# A nanobody against a bacterial carrier domain-containing protein

The target is a bacterial carrier domain-containing protein: MATELTPTEKIIRDFLLEEILYDKQLADLGPQDLLLENELMDSISIMQTVAFCEQIFEISIPEEELLPDHFENIRAISQLVERQLADKRASQ

The starting nanobody, numbered sequentially like the target, is: EVQLVESGGGLVQAGGSLRLSCVASGITIRISALAWYRQPPGNERDWVATIARNRTYYADSVKGRFTVSRDNAKNTLYLQMNSLEPEDTATYYCWDYRRDIWGQGTLVTVSS

In silico complex, binder last:
């Protein structure tokens, strides 16, 4: 069944479509569409996405969180972001 | 204490414009990631727009009609709404990503 994107996922999707994947002419990108296995992203685009998430959400993503599983699709990236937001809220 | 207070809502005819304000206290809006959400009558809250630093993002339904901005001197977030449609009728909220804090909301009614 179709799954509605969360606000965090929509922001990440728009960033990916506009800044990373603009040359792929994708009409849409679902939350579970594979980014790494379909070679849509590489290590450079992963780091660009990390920088974007850190800036827009005011978080720090630790180096140990830079695992392929966390960037396999938009939902995984969003879950990583939400965990870092929860950590920041708890510590401050 | 951190507070977000929305204002500027009201009744407007379709095709009209309205600017909403969200005044923040207890946080510095210049460095904060903030969003506008809206809740149509009898429905769930829908994301409208986000601003963080110098980047803005919009829901497809409002892109091109709504503009989010902020005035750092007044610690205020704005939502400029143009070309309003009856489906834009909702209570509009501002929200702080990091602190998960909502304002009390301001009602916008768009009549046809």
């Amino acid at each position: 069944m179709a799954t509605e994107l969360t606000p965090t996922e929509k922001i990440i999707r728009d960033f990916l479509l506009e800044e990373i994947l603009y040359d792929k002419q994708l009409a849409d990108l679902g939350p579970q569409d594979l980014l790494l296995e379909n070679e849509l992203m590489d290590s450079i685009s992963i780091m660009q996405t990390v920088a974007f998430c850190e800036q827009i959400f005011e978080i720090s993503i630790p180096e140990e969180e830079l695992l392929p599983d966390h960037f396999e699709n938009i939902r995984a990236i969003s879950q990583l972001v939400e965990r870092q937001l929860a950590d920041k809220r708890a510590s401050q | 204490e951190v507070q977000l207070v929305e204002s500027g809502g009201g009744l407007v005819q379709a095709g009209g414009s309205l600017r909403l304000s969200c005044v923040a206290s207890g946080i510095t809006i210049r460095i904060s990631a903030l969003a506008w959400y809206r809740q149509p009558p009898g429905n769930e809250r829908d994301w409208v727009a986000t601003i963080a630093r110098n980047r803005t993002y919009y829901a497809d339904s409002v892109k091109g009609r709504f503009t989010v901005s902020r005035d750092n001197a007044k610690n205020t977030l704005y939502l400029q709404m143009n070309s309003l449609e009856p489906e834009d009728t909702a209570t509009y909220y501002c929200w702080d990503y990091r602190r998960d804090i909502w304002g009390q909301g301001t009602l916008v009614t768009v009549s046809s």

Every structure and binding effect here, however plausible, is a prediction and not a measurement.

## Across the three CDR loops

Does tyrosine in place of both the binder's Ser32 (CDR1) and Arg98 (CDR3) impair binding? Yes, predicted binding is weaker. Neither the starting design, our baseline, nor this variant has a reliable modelled pose, so no contacts can explain the result.

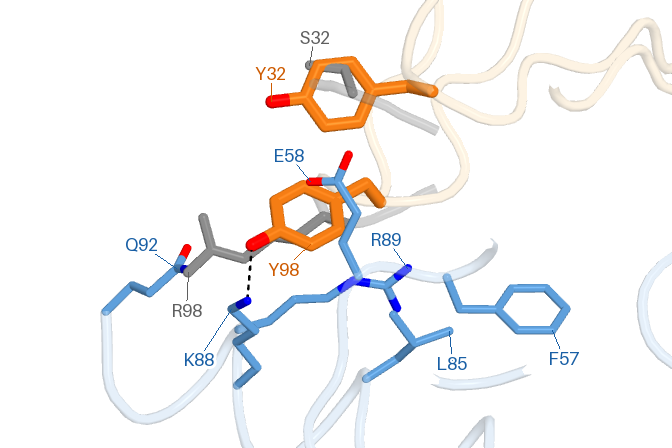
Tyrosines at binder positions 32 and 98 near target Phe57, Glu58 and Lys88, with old side chains gray, new ones orange and target residues blue. In every panel, a dashed line is a polar contact in that particular model; some don't hold up in repeat predictions, and the text doesn't count them.

With glutamine in place of Trp95 and glutamate in place of Arg98, both in CDR3, is the binder stronger or weaker than the baseline? Weaker, by prediction. It gives up a large aromatic ring and reverses a charge, and its placement stays uncertain.

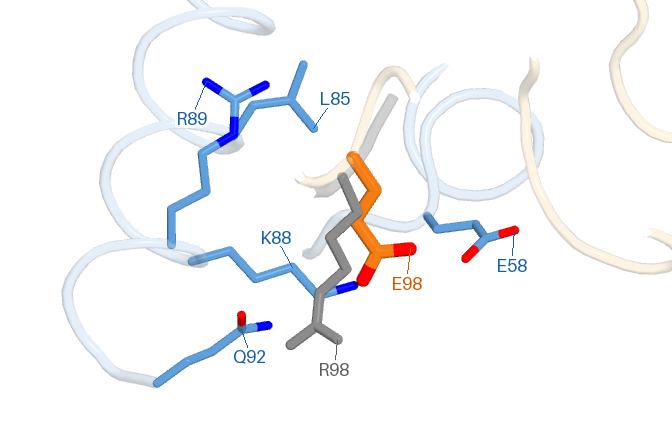
Glutamate at binder position 98, with target Glu58, Lys88 and Arg89.

Do serine in place of Arg55 (CDR2) and asparagine in place of Asp100 (CDR3) bring a gain in affinity? No, computed affinity falls. Two charged side chains turn neutral, with no dependable pose to show which matters.

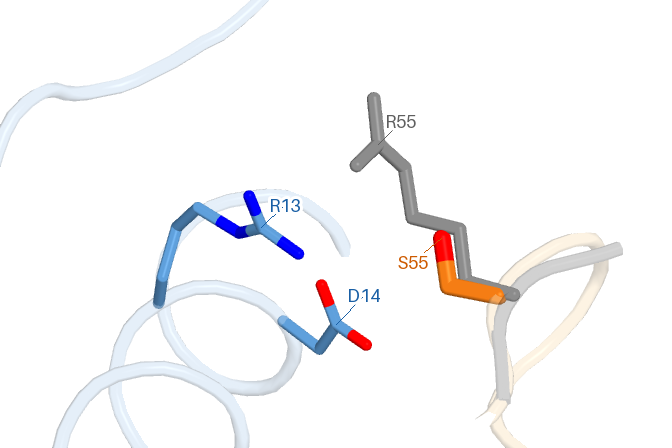
Serine at binder position 55 with target Arg13 and Asp14, the old binder overlaid on the new pose.

What happens when CDR2 carries leucine in place of Arg55 and methionine in place of Tyr57? Binding is expected to deteriorate. The loop becomes more hydrophobic, yet the binder still finds no clear position on the target.

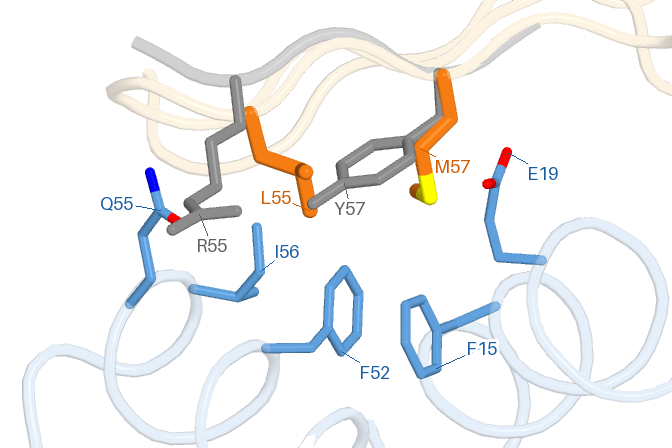
Binder Leu55 and Met57 with target Phe15, Glu19 and Phe52, the old binder overlaid on the new pose.

Would you agree that lysine in place of Ser32, with leucine in place of Arg98, makes a better binder? The prediction disagrees: it binds worse. A positive charge effectively moves from CDR3 to CDR1, and the pose remains unresolved.

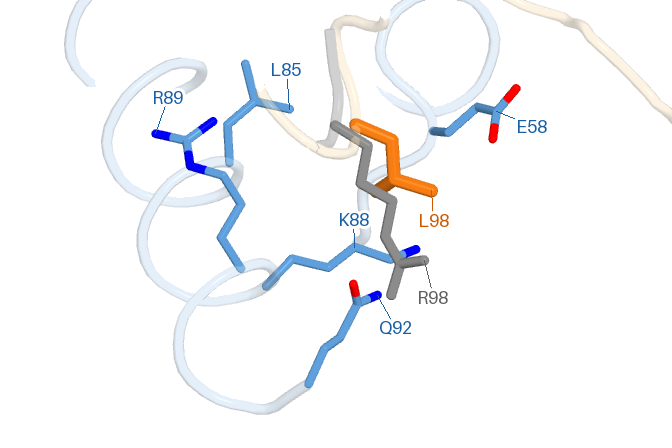
Leucine at binder position 98, with target Glu58, Leu85 and Lys88.

## CDR2 and CDR3 along the target's helices

Does phenylalanine in place of Tyr57, together with leucine in place of Tyr97, impair binding? No, predicted binding improves, and a credible pose appears. Binder Phe57, in CDR2, lies against target Ile11, Asp14 and Phe52. Binder Leu97, in CDR3, rests on the target's own Phe57 and Leu85, with a backbone hydrogen bond to target Arg89.

Both substitutions remove a hydroxyl, which plausibly suits these largely nonpolar surfaces, though neither can take the credit alone. The pair becomes the baseline.

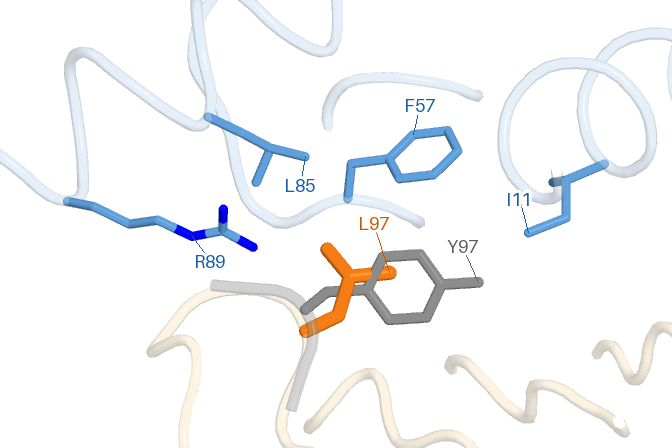
Leucine at binder position 97, with target Ile11, Phe57, Leu85 and Arg89.

Is a binder with valine in place of Phe57 and lysine in place of Asp100 stronger or weaker? Much weaker in the prediction, with no trustworthy pose left. Valine may be too short to cover target Ile11 and Phe52. Binder Asp100 sits against target Arg89, where lysine would put two positive charges together.

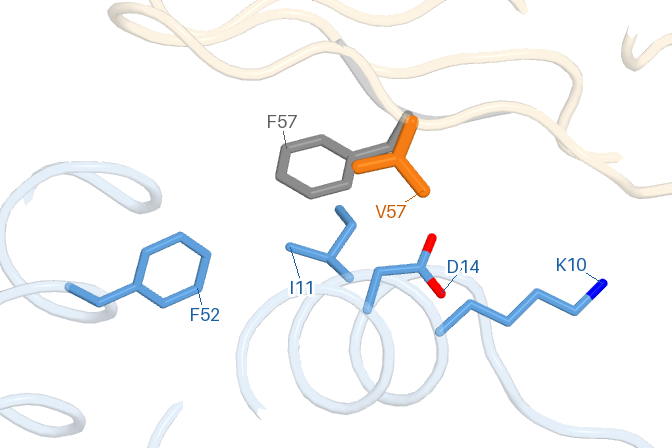
Valine at binder position 57, overlaid on the baseline pose with target Ile11, Asp14 and Phe52.

Does affinity gain from leucine in place of the binder's Phe57 and asparagine in place of Asp100? No, predicted affinity drops sharply and the pose becomes uncertain. These gentler substitutions still remove the flat ring from target Phe52 and the negative charge from beside target Arg89; either could matter.

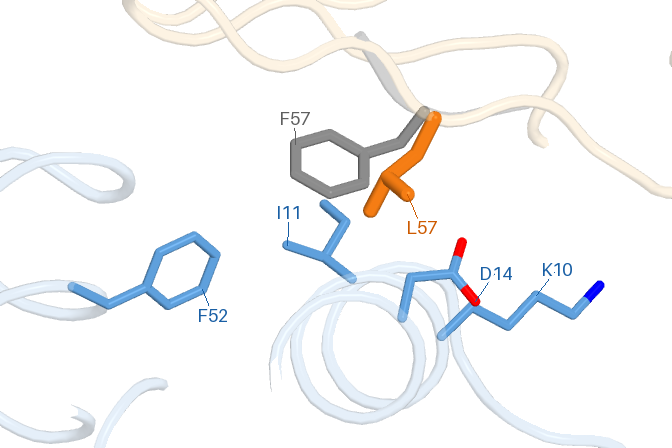
Leucine at binder position 57, overlaid on the baseline pose with target Ile11, Asp14 and Phe52.

## Around the target's Gln55 and Glu58

What happens with isoleucine in place of Ala33 (CDR1) and histidine in place of Arg99 (CDR3)? Modelled binding deteriorates badly, leaving no firm pose. In the baseline, binder Ala33 makes a backbone hydrogen bond to target Glu58, a loop residue that binder Arg99 only grazes. A branched isoleucine might disturb that close approach.

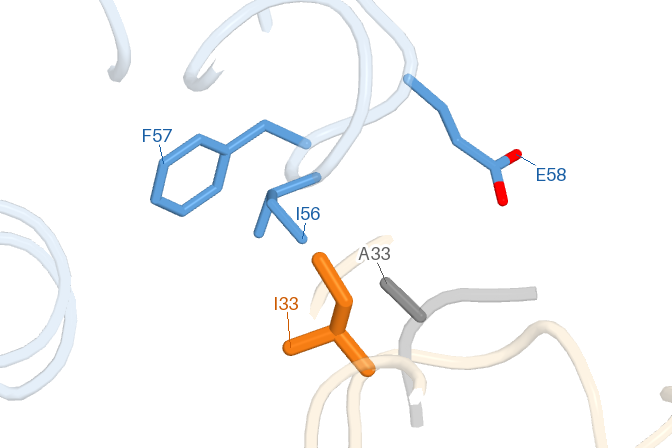
Isoleucine at binder position 33, with target Ile56, Phe57 and Glu58.

Is it fair to say that valine in place of Arg53 (CDR2), with proline in place of Arg98, binds better? No, it is predicted to bind worse. Binder position 53 shifts from target Gln55 to Ile56. Binder Pro98 lies on target Phe57 and Glu58, without arginine's salt bridge to Glu58, contact with Lys88 or backbone hydrogen bond to Arg89.

Binder Ala33 also loses its hydrogen bond to target Glu58, and binder Arg55 its contact with target Ile56, suggesting a disturbance beyond the substituted sites.

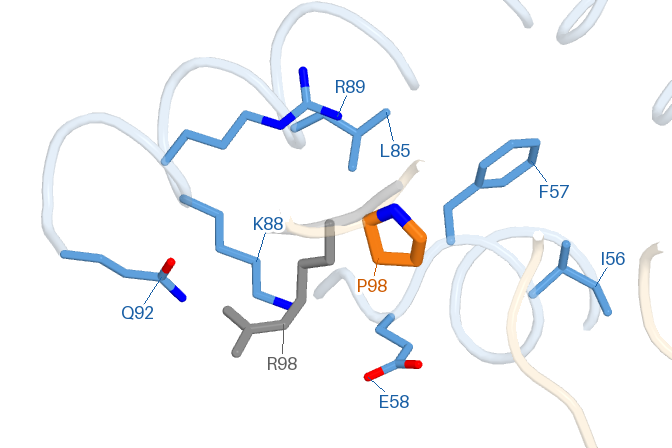
Proline at binder position 98, with target Phe57, Glu58, Lys88 and Arg89.

Do histidine in place of Ile31 (CDR1) and alanine in place of Arg53 impair binding? No, computed binding improves, and both join the baseline. The contacts at these sites do not explain why: before and after, binder position 31 just brushes target Glu58, and position 53 rests on target Gln55. Arginine's length and charge appear dispensable there.

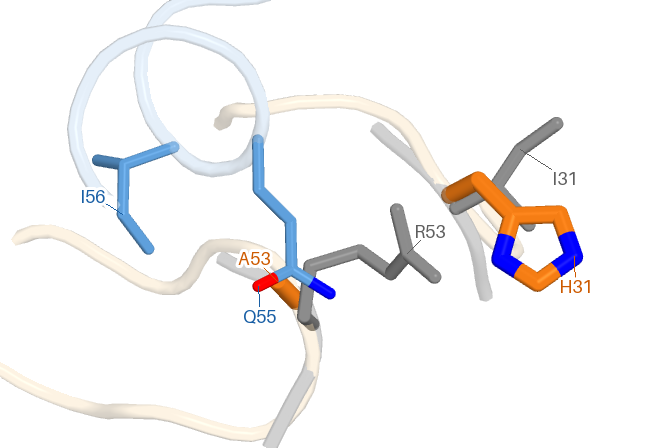
Binder His31 and Ala53, with target Gln55 and Ile56.

Does threonine in place of Ser32, with histidine in place of Ala33, give a stronger binder or a weaker one? A far weaker one by prediction, with no settled pose. In the baseline, binder Ser32 skims target Glu58 while Ala33 bonds to it through the backbone. Enlarging both neighbours at once may crowd this spot, but the round cannot separate their effects.

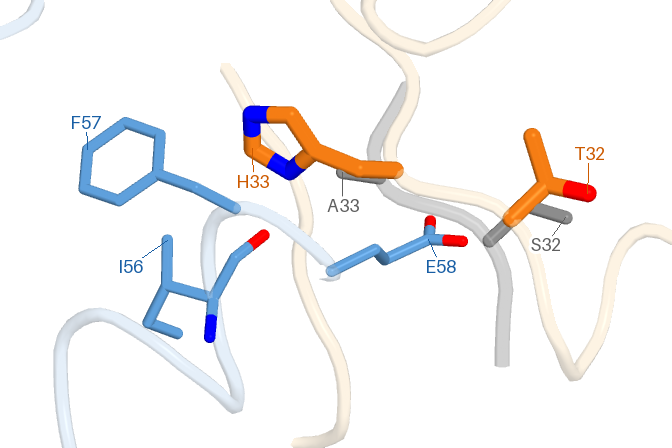
Binder Thr32 and His33, overlaid on the baseline pose with target Ile56, Phe57 and Glu58.

## The hydrophobic patches and their charged edges

Do tyrosine in place of the binder's Phe57 and asparagine in place of Arg99 raise affinity? No, they greatly reduce predicted affinity, and the pose turns unreliable. The baseline's phenylalanine now nestles against target Ile11, Phe52 and Ile56, while binder Arg99 has only a glancing contact with target Gln92. That makes the restored hydroxyl the likelier culprit, since burying a polar group among nonpolar side chains is costly.

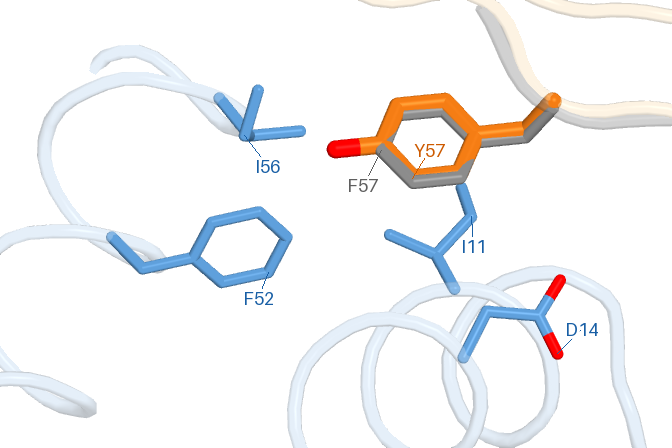
Tyrosine at binder position 57, overlaid on the baseline pose with target Ile11, Phe52 and Ile56.

What happens when the binder carries threonine in place of Arg55 and histidine in place of Asp100? Binding is expected to deteriorate severely, and no clear pose survives. Binder Arg55 forms salt bridges with target Glu18 and Glu19 and leans on Ile56; threonine has neither the charge nor the reach. Histidine also removes the acid beside target Arg89.

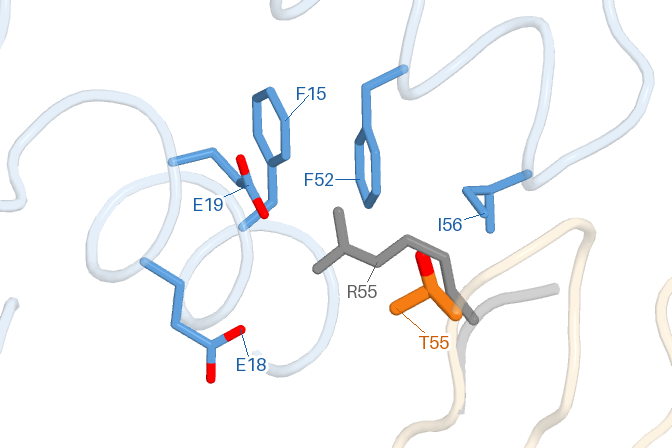
Threonine at binder position 55, overlaid on the baseline pose with target Glu18, Glu19 and Ile56.

Would you agree that histidine in place of Arg98 and tryptophan in place of Asp100 improve the binder? The prediction says it binds far worse, with no dependable placement. Binder Arg98 is a mixed blessing, pairing with target Glu58 and bonding through its backbone to Arg89, but sitting near the like-charged Lys88. The trouble may instead be the bulky, uncharged tryptophan next to target Arg89.

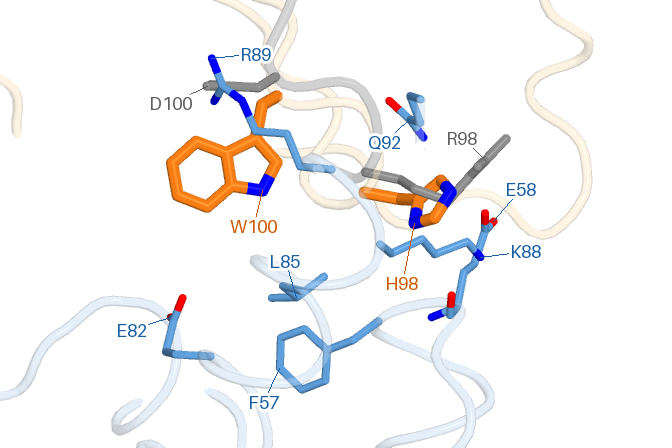
Binder His98 and Trp100, with target Glu58, Lys88 and Arg89.

Do leucine in place of the binder's Phe57 and asparagine in place of Leu97 impair binding? Yes, modelled binding is heavily impaired and the pose is in doubt. Both hydrophobic contacts change together: position 57 loses its ring, and a polar amide replaces the leucine covering target Phe57 and Leu85, probably a poor match for that surface.

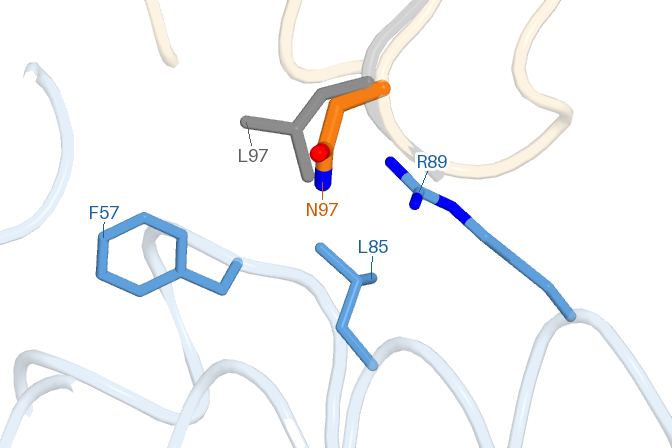
Asparagine at binder position 97, overlaid on the baseline pose with target Phe57, Leu85 and Arg89.

With arginine in place of Phe57 and glutamine in place of Arg98, is the binder stronger or weaker? Far weaker, as computed, and it cannot be placed reliably. A charged side chain seems ill suited to the patch formed by target Ile11, Phe52 and Ile56, and glutamine cannot keep the salt bridge to target Glu58.

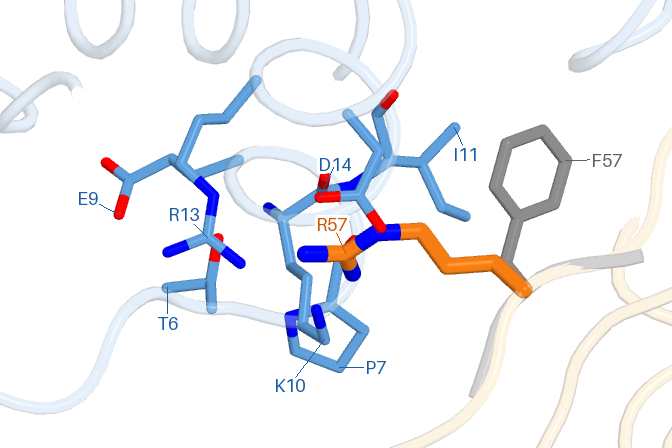
Arginine at binder position 57, overlaid on the baseline pose with target Lys10, Ile11 and Asp14.

## Where the CDRs meet the target's glutamates

Is there affinity to gain from arginine in place of Ser32 and asparagine in place of Arg55? No, predicted affinity falls steeply, with no convincing pose. Arginine near target Glu58 might look attractive, but it is much larger than the serine it replaces. Asparagine, like threonine before it, cannot form salt bridges with target Glu18 and Glu19.

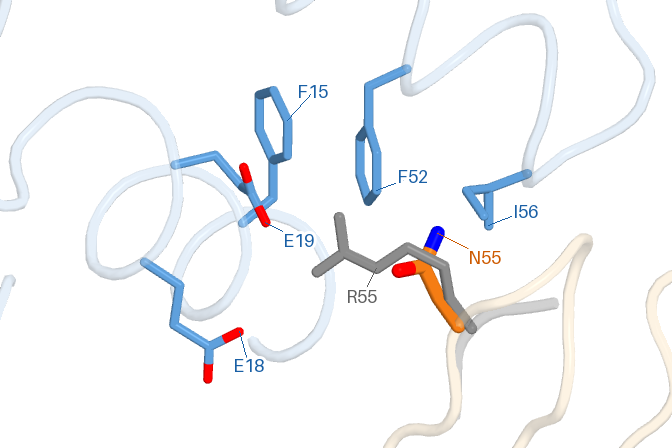
Asparagine at binder position 55, overlaid on the baseline pose with target Glu18, Glu19 and Ile56.

What happens with histidine in place of Ala33 and leucine in place of Arg98? Predicted binding improves greatly, and both are kept. Binder His33 retains the backbone hydrogen bond to target Glu58, adds a hydrogen bond to the backbone of target Ile56, and lays its ring on target Phe57. Binder Leu98 gives up the Glu58 salt bridge and the Arg89 hydrogen bond, but rests on target Lys88 without a competing positive charge.

Each substitution appears earlier in a losing variant, paired with a change at binder Ser32. Those partners may be at fault, or these two may work only together or on this baseline.

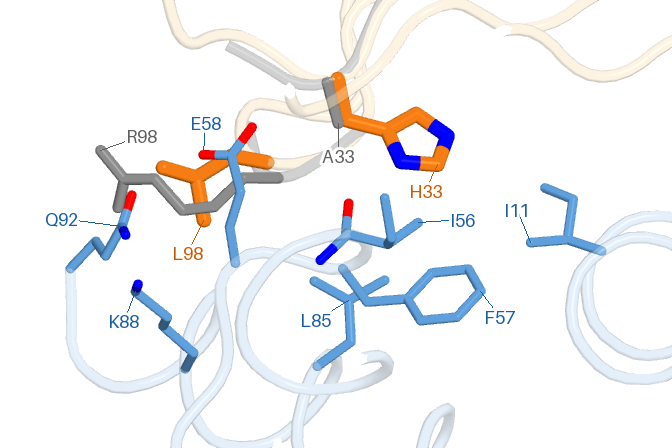
Binder His33 and Leu98, with target Ile56, Phe57, Glu58 and Lys88.

## What this target wants

The best design carries His31, His33, Ala53, Phe57, Leu97 and Leu98. It has a confidently modelled interface and is predicted to bind far better than the start: EVQLVESGGGLVQAGGSLRLSCVASGITIRHSHLAWYRQPPGNERDWVATIAANRTFYADSVKGRFTVSRDNAKNTLYLQMNSLEPEDTATYYCWDLLRDIWGQGTLVTVSS

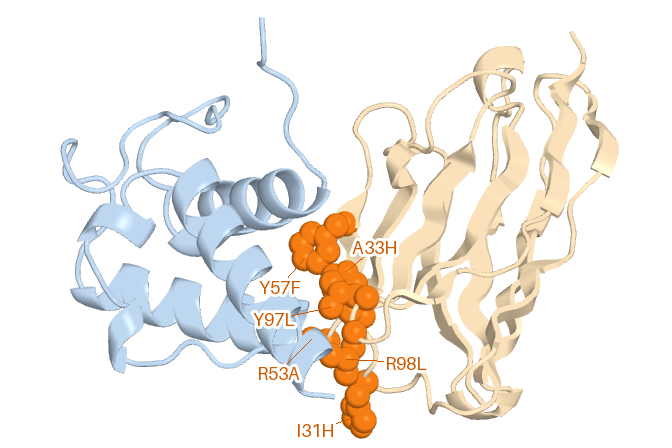
The whole complex, with the target pale blue, the binder pale orange and side chains that differ from the start as orange spheres.

The predictions favor covering two hydrophobic patches. One takes phenylalanine at binder position 57, against target Ile11, Phe52 and Ile56, flanked by binder Thr50 on Ile11, Ala52 on Ile56 and the framework's Trp47 on Pro7, Lys10 and Ile11. The other, target Phe57 and Leu85, takes leucine at binder position 97, whose backbone bonds to target Arg89.

Around these, they favor histidine at binder position 33 for packing and hydrogen bonding, paired with a neutral leucine at 98 beside target Lys88. A small alanine suffices at binder position 53. Opposite charges stay matched, with binder Arg55 bridging to target Glu19 and binder Asp100 next to target Arg89.

The predictions disfavor smaller, polar or charged replacements for binder Phe57, an amide at 97 and proline at 98. Every variant that changes binder Ser32, Arg55, Arg99 or Asp100 also fares worse. Because the substitutions all come in pairs, these preferences are inferences, not isolated effects.